A helical protein surface that mixes charged side chains with small nonpolar patches poses an awkward chemical problem, because a binder must cover the hydrocarbon without stripping water from charges it cannot pair. The target here was the nitrogen regulatory protein P-II from Eubacteriales, and the binder was a 117-residue nanobody. Nothing was measured in the laboratory: all structures and effects on binding were computed predictions.

Target sequence: MVLLTVVLNKTECLDEILHAFAENGINGATILDSTGMAHTLSDDEDFRFIASLRQILDPDRESSKTILTVIDEGKIPLVSKIVNDATGGLNNPDTGIMFCTNVTYMEGFEKNNAI

Starting nanobody: DVQLVESGGGVVQPGGSLRLSCVASGYSVSSGTQGWYRQAPGKEREKVAHINLLGEPEYADSAKGRFTISRDESKNTVYLQMNSLRPEDTAAYYCRAYVYSRSQEYWGQGTLVTVSS

Modelled complex:
């Protein structure tokens, strides 16, 4: 199991991503309101310490959405396709980033009973 | 515009087999998900099988081990192979697609399957 994290700057794509998750058996996700360091520091002239994230920012956006969901790691190609199709590609500037981290233990009720 | 046309229904004896086809037009089946649903007279429509964006199948308990959903992208067609048919499989079978570029589901008109001696 992995924790999928999608930091979505192109927030107009959120509904499309969530519907596609549901249609593909990804039935539970938590959405957080978030703000990136670069947008928080947009009046500062020195952004070199955040340069790796700067390629994904739109200076006109106030906030982002962060999507968290626990998935089987075999689902990574599926969710990558969904997010890239919906956003037009995460390689584009100020679109977003996604990454996975291992879940070594979890407990609780899950609503995702179909795969 | 998106259209789904089912075929392959008919009358078959118990233990027999049928293959349903759903020909899609107006979108590529690789750009969506597809499923088969059925509705017997007086009953609610129920999911039978689903195939995700990566072509991975999922089945209702009543269909597992007997039915196989598949997708042929070159023919833009989704199939349901139904084996070991039983009288309780008698229903109208509907193809469903969810098309991501349109954020919308689509349904075929259905094909009738009758399992009787």
């Amino acid at each position: 199991m992995v924790l999928l994290t999608v930091v979505l700057n192109k927030t107009e794509c959120l509904d499309e991503i969530l519907h596609a998750f549901a249609e593909n058996g990804i039935n539970g996700a938590t959405i957080l309101d978030s703000t990136g360091m670069a947008h928080t520091l947009s009046d500062d002239e020195d952004f070199r310490f955040i340069a790796s994230l700067r390629q994904i920012l739109d200076p006109d956006r106030e906030s982002s959405k962060t999507i968290l969901t626990v998935i089987d790691e075999g689902k990574i190609p599926l969710v990558s396709k969904i997010v890239n199709d919906a956003t037009g590609g995460l390689n584009n500037p100020d679109t977003g980033i996604m990454f996975c981290t291992n879940v070594t233990y979890m407990e609780g009720f899950e609503k995702n009973n179909a795969i | 515009d998106v259209q789904l046309v089912e075929s392959g229904g008919g009358v078959v004896q118990p233990g027999g087999s049928l293959r349903l086809s759903c020909v899609a037009s107006g979108y590529s089946v690789s750009s969506g998900t597809q499923g088969w649903y059925r509705q017997a007279p007086g009953k609610e429509r129920e999911k039978v099988a689903h195939i995700n964006l990566l072509g991975e199948p999922e089945y209702a308990d009543s269909a597992k081990g007997r039915f196989t959903i598949s997708r042929d992208e070159s023919k833009n067609t989704v199939y349901l192979q139904m084996n070991s048919l039983r009288p309780e499989d008698t229903a109208a079978y509907y193809c469903r697609a969810y098309v991501y570029s349109r954020s919308q589901e689509y349904w075929g008109q259905g094909t009738l399957v009758t399992v009787s001696s």

Residues were numbered sequentially along each chain, without an antibody numbering scheme. A script chose the edits, all in the binder, and each mutant was built from and compared with the best design so far, called the working design. Initially this was the starting nanobody, which could not be placed on the target with confidence.

## Mutant 1

Introduced into the binder, N52→Y + E56→Y gave a predicted affinity that was compromised. Both edits put aromatic rings into CDR2, one at the expense of a negative charge. Neither parent nor mutant docked reliably, so no contact could explain the decline.

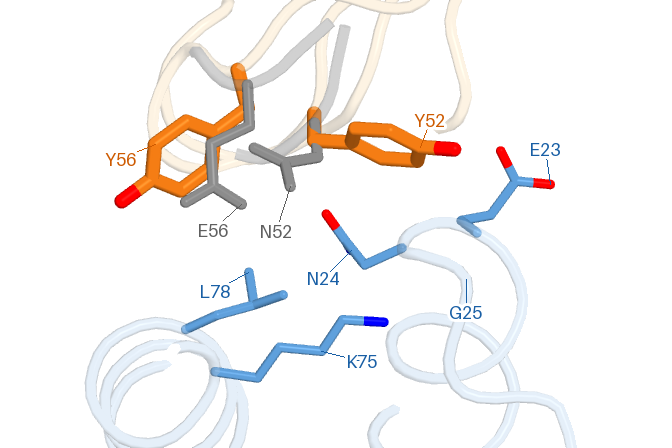
N52→Y + E56→Y near target E23, N24, K75 and L78, with old side chains in gray, new ones in orange and target residues in blue. Each close-up shows one of several predicted models, with close polar atoms joined by dashes; the description keeps to bonds found in a majority of the models.

## Mutant 2

E58→I + R96→V + Y98→F + Y100→H weakened modelled binding. The edits removed a charge from CDR2 and another from CDR3, and replaced two CDR3 tyrosines with other rings. The binder's placement remained uncertain.

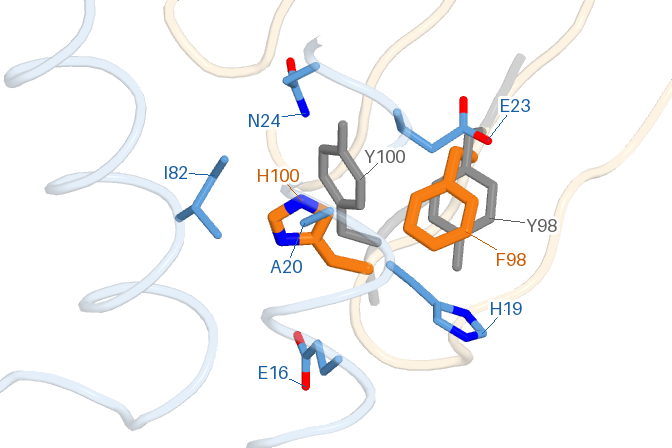
Y100→H + Y98→F with target E16, H19, A20 and E23.

## Mutant 3

The predicted effect of S30→R + Y100→F was that binding became neither appreciably stronger nor weaker. Adding a cation to CDR1 and removing a hydroxyl from CDR3 produced no dependable interface, and the working design stayed as it was.

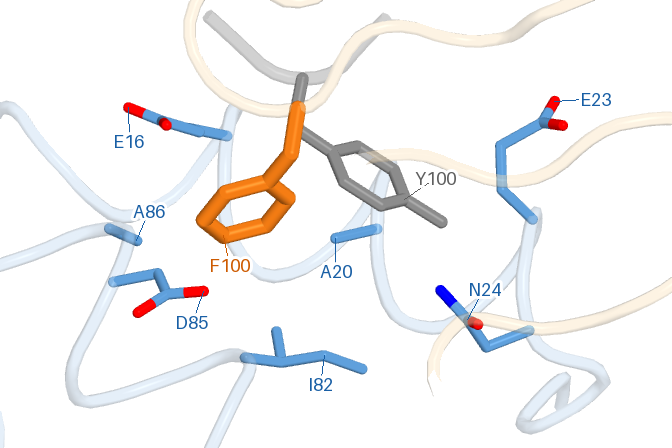
Y100→F with target E16, A20, I82 and D85.

## Mutant 4

Within the binder, the Y100→W + S103→A change decreased computed affinity for the target. CDR3 gained a larger ring and lost a small polar group, but the predicted complex was too doubtful to show which mattered.

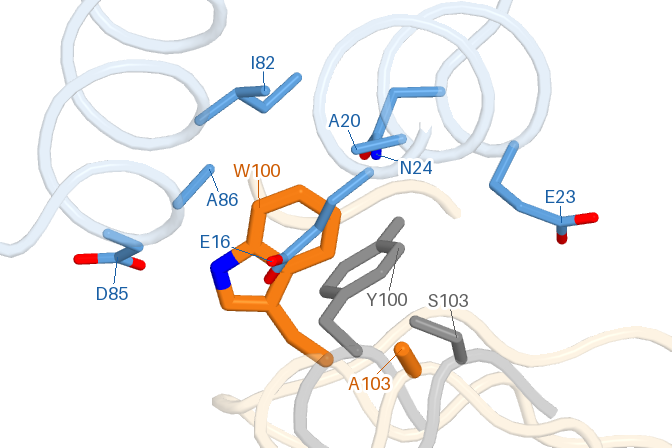
Y100→W + S103→A with target E16, A20, I82 and D85.

## Mutant 5

With E56→Q + Y98→Q, the binder's expected affinity was compromised. Neutral amides replaced a CDR2 carboxylate and a CDR3 ring, and neither could be assigned a partner on the target.

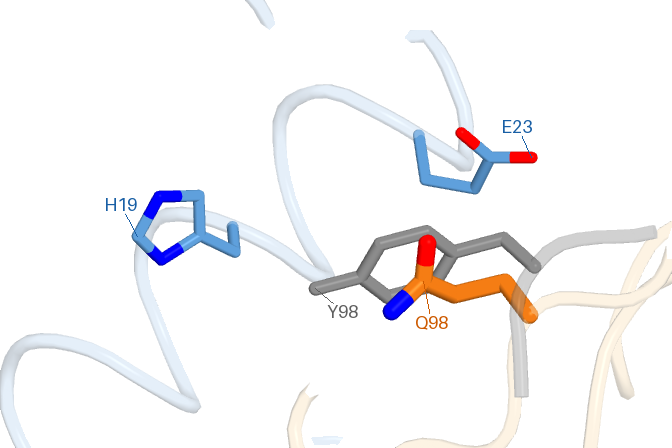
Y98→Q with target H19 and E23.

## Mutant 6

S30→D + N52→E + L53→I + R96→M was predicted to weaken binding. Two added acids and a lost arginine made the loops more negative. That might disfavor an already acidic target, but without a trustworthy pose this was only conjecture.

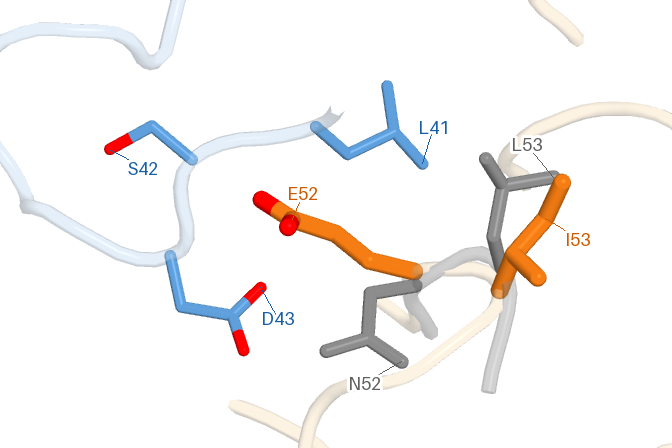
L53→I + N52→E with target L41, S42 and D43, the old binder laid onto the new pose.

## Mutant 7

The predicted effect of T33→Q + E58→S was that binding became weaker. A polar side chain grew longer in CDR1 while a CDR2 acid gave way to serine, and the binding mode stayed unresolved.

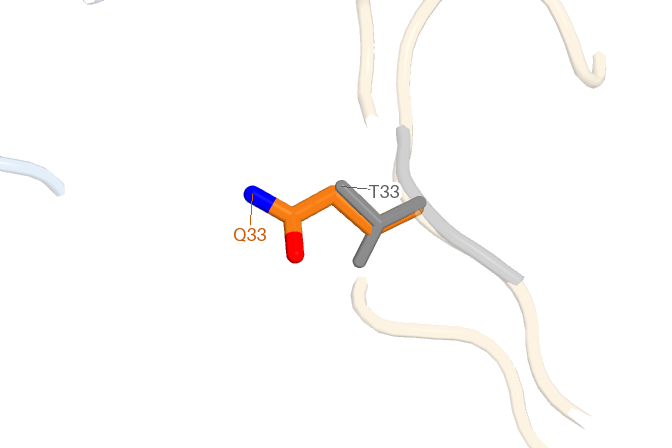
T33→Q, the old binder laid onto the new pose, with no target residue near enough to draw.

## Mutant 8

The T33→V + L54→V + Y98→R + V99→D change decreased the binder's predicted affinity. It placed valines in CDR1 and CDR2 and adjacent opposite charges in CDR3. With no credible contacts, the loss could not be traced to any one edit.

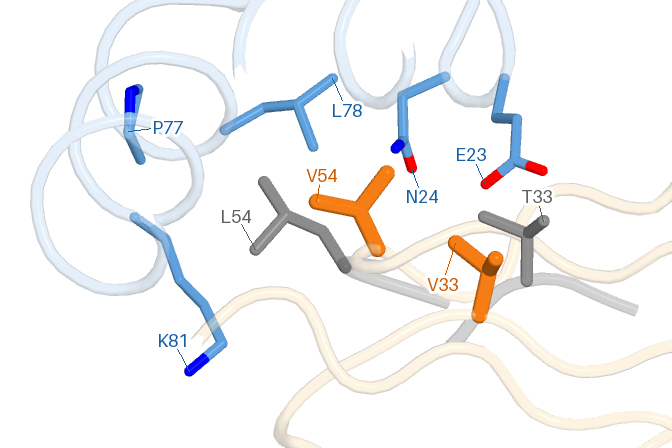
L54→V + T33→V with target E23, N24, L78 and K81.

## Mutant 9

Introducing L53→K + L54→Y + Y98→H + Y100→D gave a compromised affinity in the model. Both CDR2 leucines and two CDR3 tyrosines became more polar residues, again without a convincing orientation on the target.

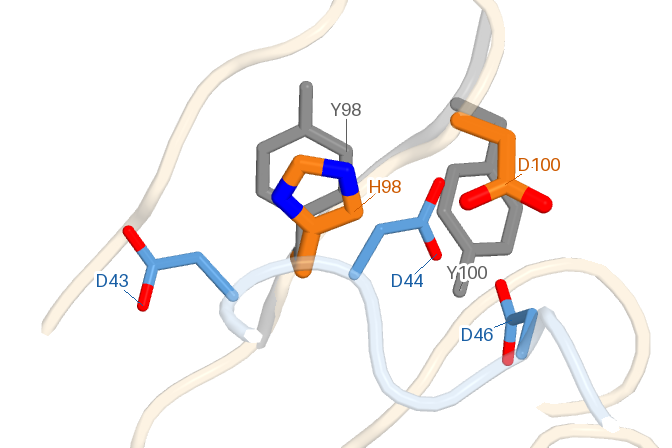
Y100→D + Y98→H with target D43, D44 and D46, the old binder laid onto the new pose.

## Mutant 10

V29→I + Y98→R weakened predicted binding. The CDR1 edit added only a methylene group, whereas the CDR3 edit exchanged a ring for a cation. No reliable complex emerged, and the starting nanobody remained the working design.

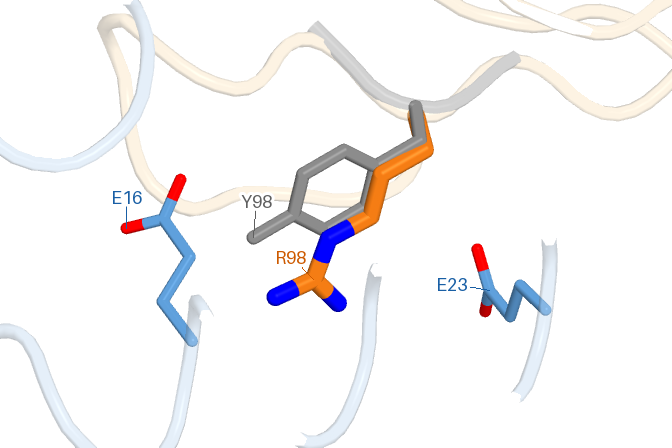
Y98→R with target E16 and E23, the old binder laid onto the new pose.

## Mutant 11

The effect of Y100→L + S103→R was that predicted binding became much stronger, and this mutant took over as the working design. A defined interface appeared for the first time. In CDR3, L100 rested against target A20, while R103 lay along target D15 and E16 and formed a salt bridge with D15.

Leucine plausibly suited the small nonpolar face of an alanine, and arginine offered reach and a complementary charge that serine lacked. Because the edits arrived together, their shares of the gain were unknown.

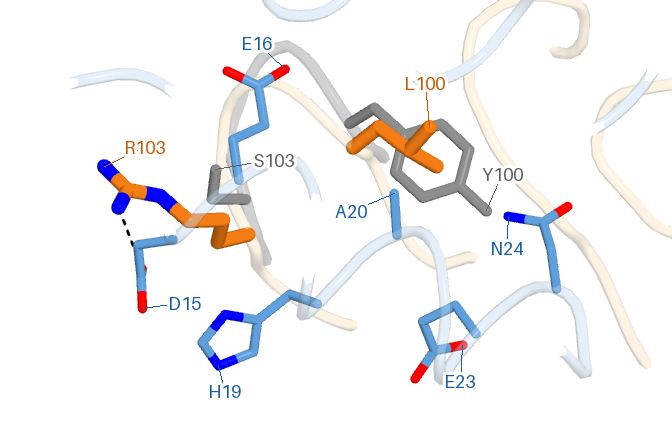
Y100→L + S103→R with target D15, E16, H19 and A20.

## Mutant 12

Within the binder, the T33→V + L53→Y change increased computed affinity, and both edits were carried forward. In CDR2, L53 had packed against target K81 and I82 while its backbone hydrogen-bonded to target N24. Y53 preserved these contacts and also reached target D85, adding packing and a hydrogen bond.

In CDR1, V33 only grazed target E23 and N24, as threonine had. The tyrosine's longer reach was therefore the more visible explanation, although it was not tested alone.

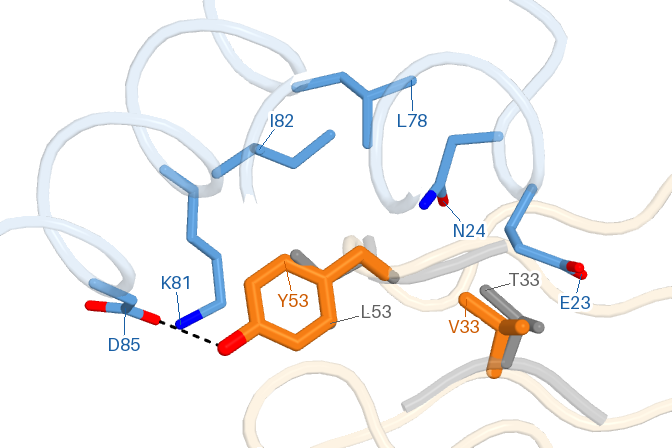
L53→Y + T33→V with target E23, N24, K81, I82 and D85.

## Mutant 13

Introduced into the binder, L54→V + Y98→R + L100→I + S101→L gave a predicted affinity that was severely compromised. In the working design, L54 had lain against target P77, L78 and K81, Y98 against target E23, and L100 against target A20, while S101 merely brushed target E16.

The mutant no longer had a dependable pose. Three packing residues had changed at once, so the collapse could not be pinned on any of them.

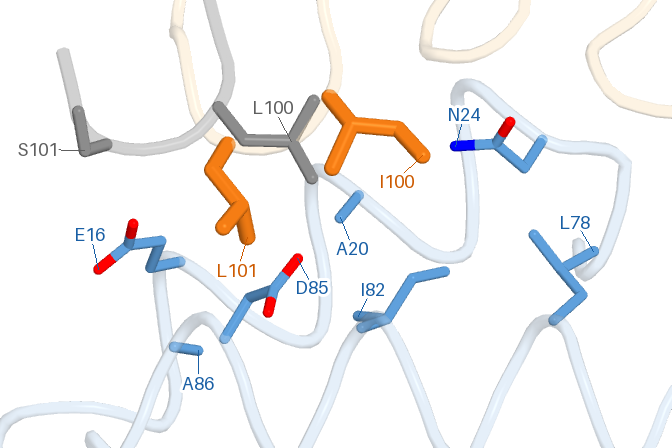
L100→I + S101→L with target E16, A20, I82 and D85.

## Mutant 14

Y53→D + Y98→E + S101→I + R103→T greatly weakened modelled binding, and the binder's placement again became uncertain. Acids replaced the rings that had touched target D85 and E23, and threonine could not reproduce the salt bridge from R103 to target D15. Repulsion between like charges and the loss of an ion pair were reasonable, though unseparated, explanations.

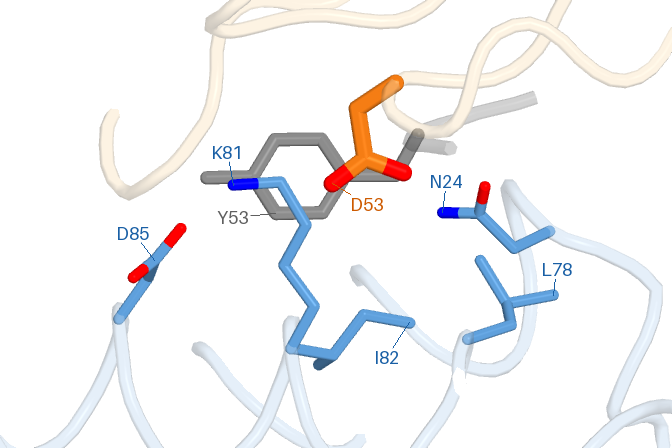
Y53→D with target N24, K81, I82 and D85, the mutant laid onto the earlier design's pose.

## Mutant 15

The computed effect of V33→T + L100→Y was that binding became much weaker. Both reversions to the starting residues actually added contacts. T33 hydrogen-bonded to target E23, and Y100 kept the packing on target A20 while also touching E23 and hydrogen-bonding to N24.

However, binder R103 lost its salt bridge to target D15. The bulkier ring may have shifted CDR3, and the new hydrogen bonds, which compete with water, apparently did not compensate.

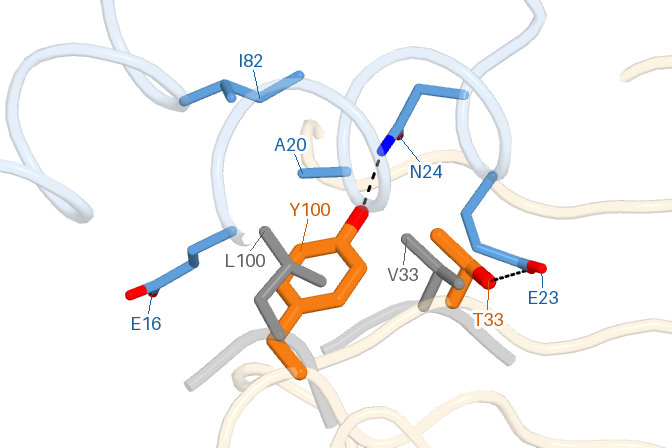
L100→Y + V33→T with target E16, A20, E23 and N24.

## Mutant 16

The R96→Y + L100→G change sharply decreased the binder's expected affinity. In CDR3, the salt bridge from R96 to target E23 became a neutral hydrogen bond, and G100 gave up the packing on target A20, only skimming E16. Binder Y53 also lost its hold on target D85.

New contacts appeared from the backbone of binder S30 to target K81, from Y53 to target N24 and from Y98 to target H19. They apparently could not offset the lost charge pairing and packing, and glycine may also have loosened the loop.

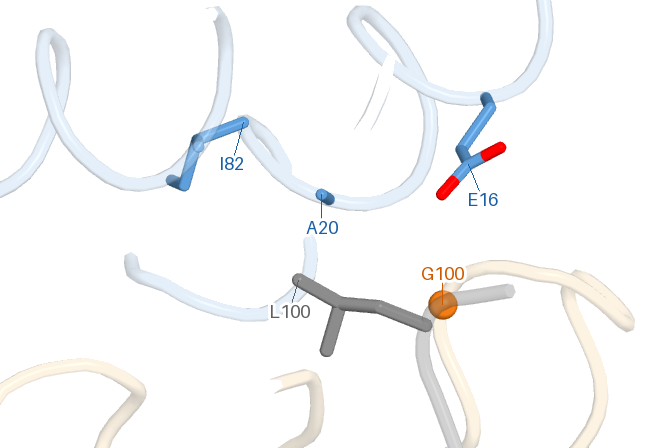
L100→G with target E16, A20 and I82.

## Mutant 17

With H50→G + Y53→F in CDR2, predicted affinity was heavily compromised. F53 kept the backbone bond to target N24 and the packing on K81, I82 and D85, but had no hydroxyl to donate to D85. H50 had made only glancing contact with target E23, and glycine made none that persisted.

These small changes did not fully explain so large a decline. Removing the histidine side chain might have cost the loop some internal support.

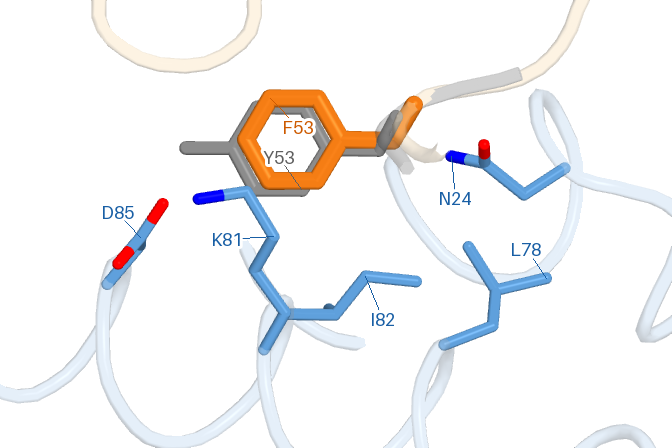
Y53→F with target N24, K81, I82 and D85.

## Mutant 18

S31→R + Y53→M + L54→V + Y98→W improved predicted binding, and all four edits were kept. In CDR1, R31 packed against target D85, where serine had had no lasting contact. M53 retained the backbone bond to target N24 and packed on N24, K81, I82 and D85, so the tyrosine's hydrogen bond to D85 was dispensable in this setting. V54 released target P77 but kept L78 and K81. W98 spread across target H19, A20 and E23, whereas tyrosine had covered only E23.

Elsewhere in the binder, the S30 backbone hydrogen-bonded to target K81, V33 packed on target E23, and E56 formed a salt bridge with target K75. L100 left target A20 and now lay against E16 and D85. The broad indole and flexible methionine may have allowed a closer overall fit, but no edit was isolated.

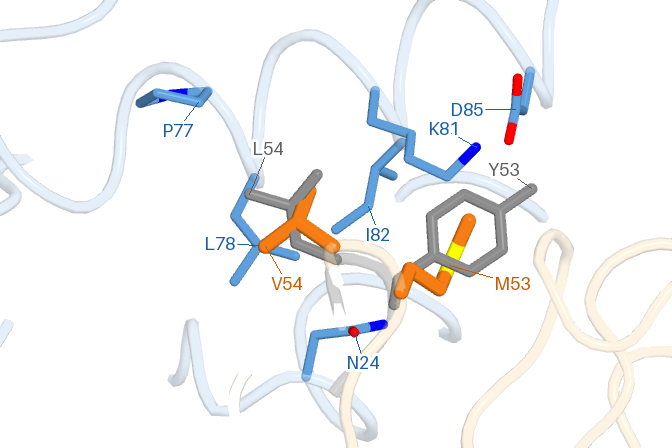
Y53→M + L54→V with target N24, P77, L78, K81, I82 and D85.

## What the target favored

Mutant 18 was the best design overall, with a confidently modelled interface and far stronger predicted binding than the start. It carried S31→R + T33→V + L53→M + L54→V + Y98→W + Y100→L + S103→R.

Final nanobody: DVQLVESGGGVVQPGGSLRLSCVASGYSVSRGVQGWYRQAPGKEREKVAHINMVGEPEYADSAKGRFTISRDESKNTVYLQMNSLRPEDTAAYYCRAWVLSRRQEYWGQGTLVTVSS

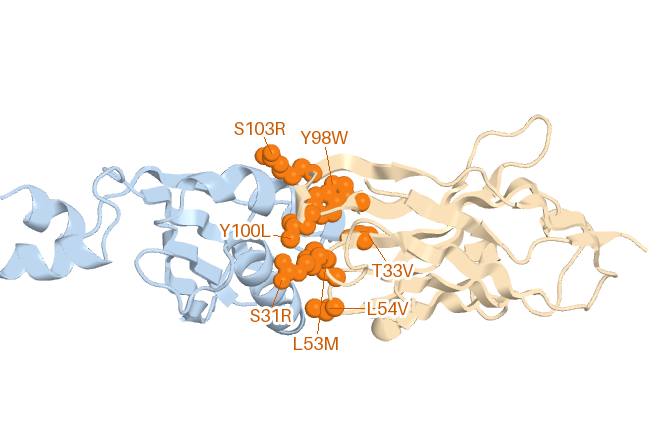
The whole final complex, with the target in pale blue, the binder in pale orange and side chains that differ from the start as orange spheres.

The predictions favored a largely nonpolar center bordered by complementary charges. On the target helix running from D15 to N24, they favored arginines at binder positions 103 and 96, paired with D15 and E23. Between these lay a broad aromatic at 98, covering target H19, A20 and E23, and a leucine at 100, with a small valine at 33 also against E23.

On the target's K75 to A86 stretch, the preferred arrangement had a long, uncharged residue at binder 53 over K81, I82 and D85, with its backbone bonded to target N24. An aliphatic residue at 54 joined N52 against target L78, an acid at 56 paired with target K75, and R31 and the S30 backbone met target D85 and K81, respectively.

The predictions disfavored mutants that removed either CDR3 arginine, placed acids at 53 and 98, put glycine at 50 or 100, or returned a tyrosine to 100. Since every edit was made in combination, these were tendencies rather than rules for single residues. Extra hydrogen bonds did not by themselves signal a better design, and the favored binders were those that extended their packing while keeping their salt bridges.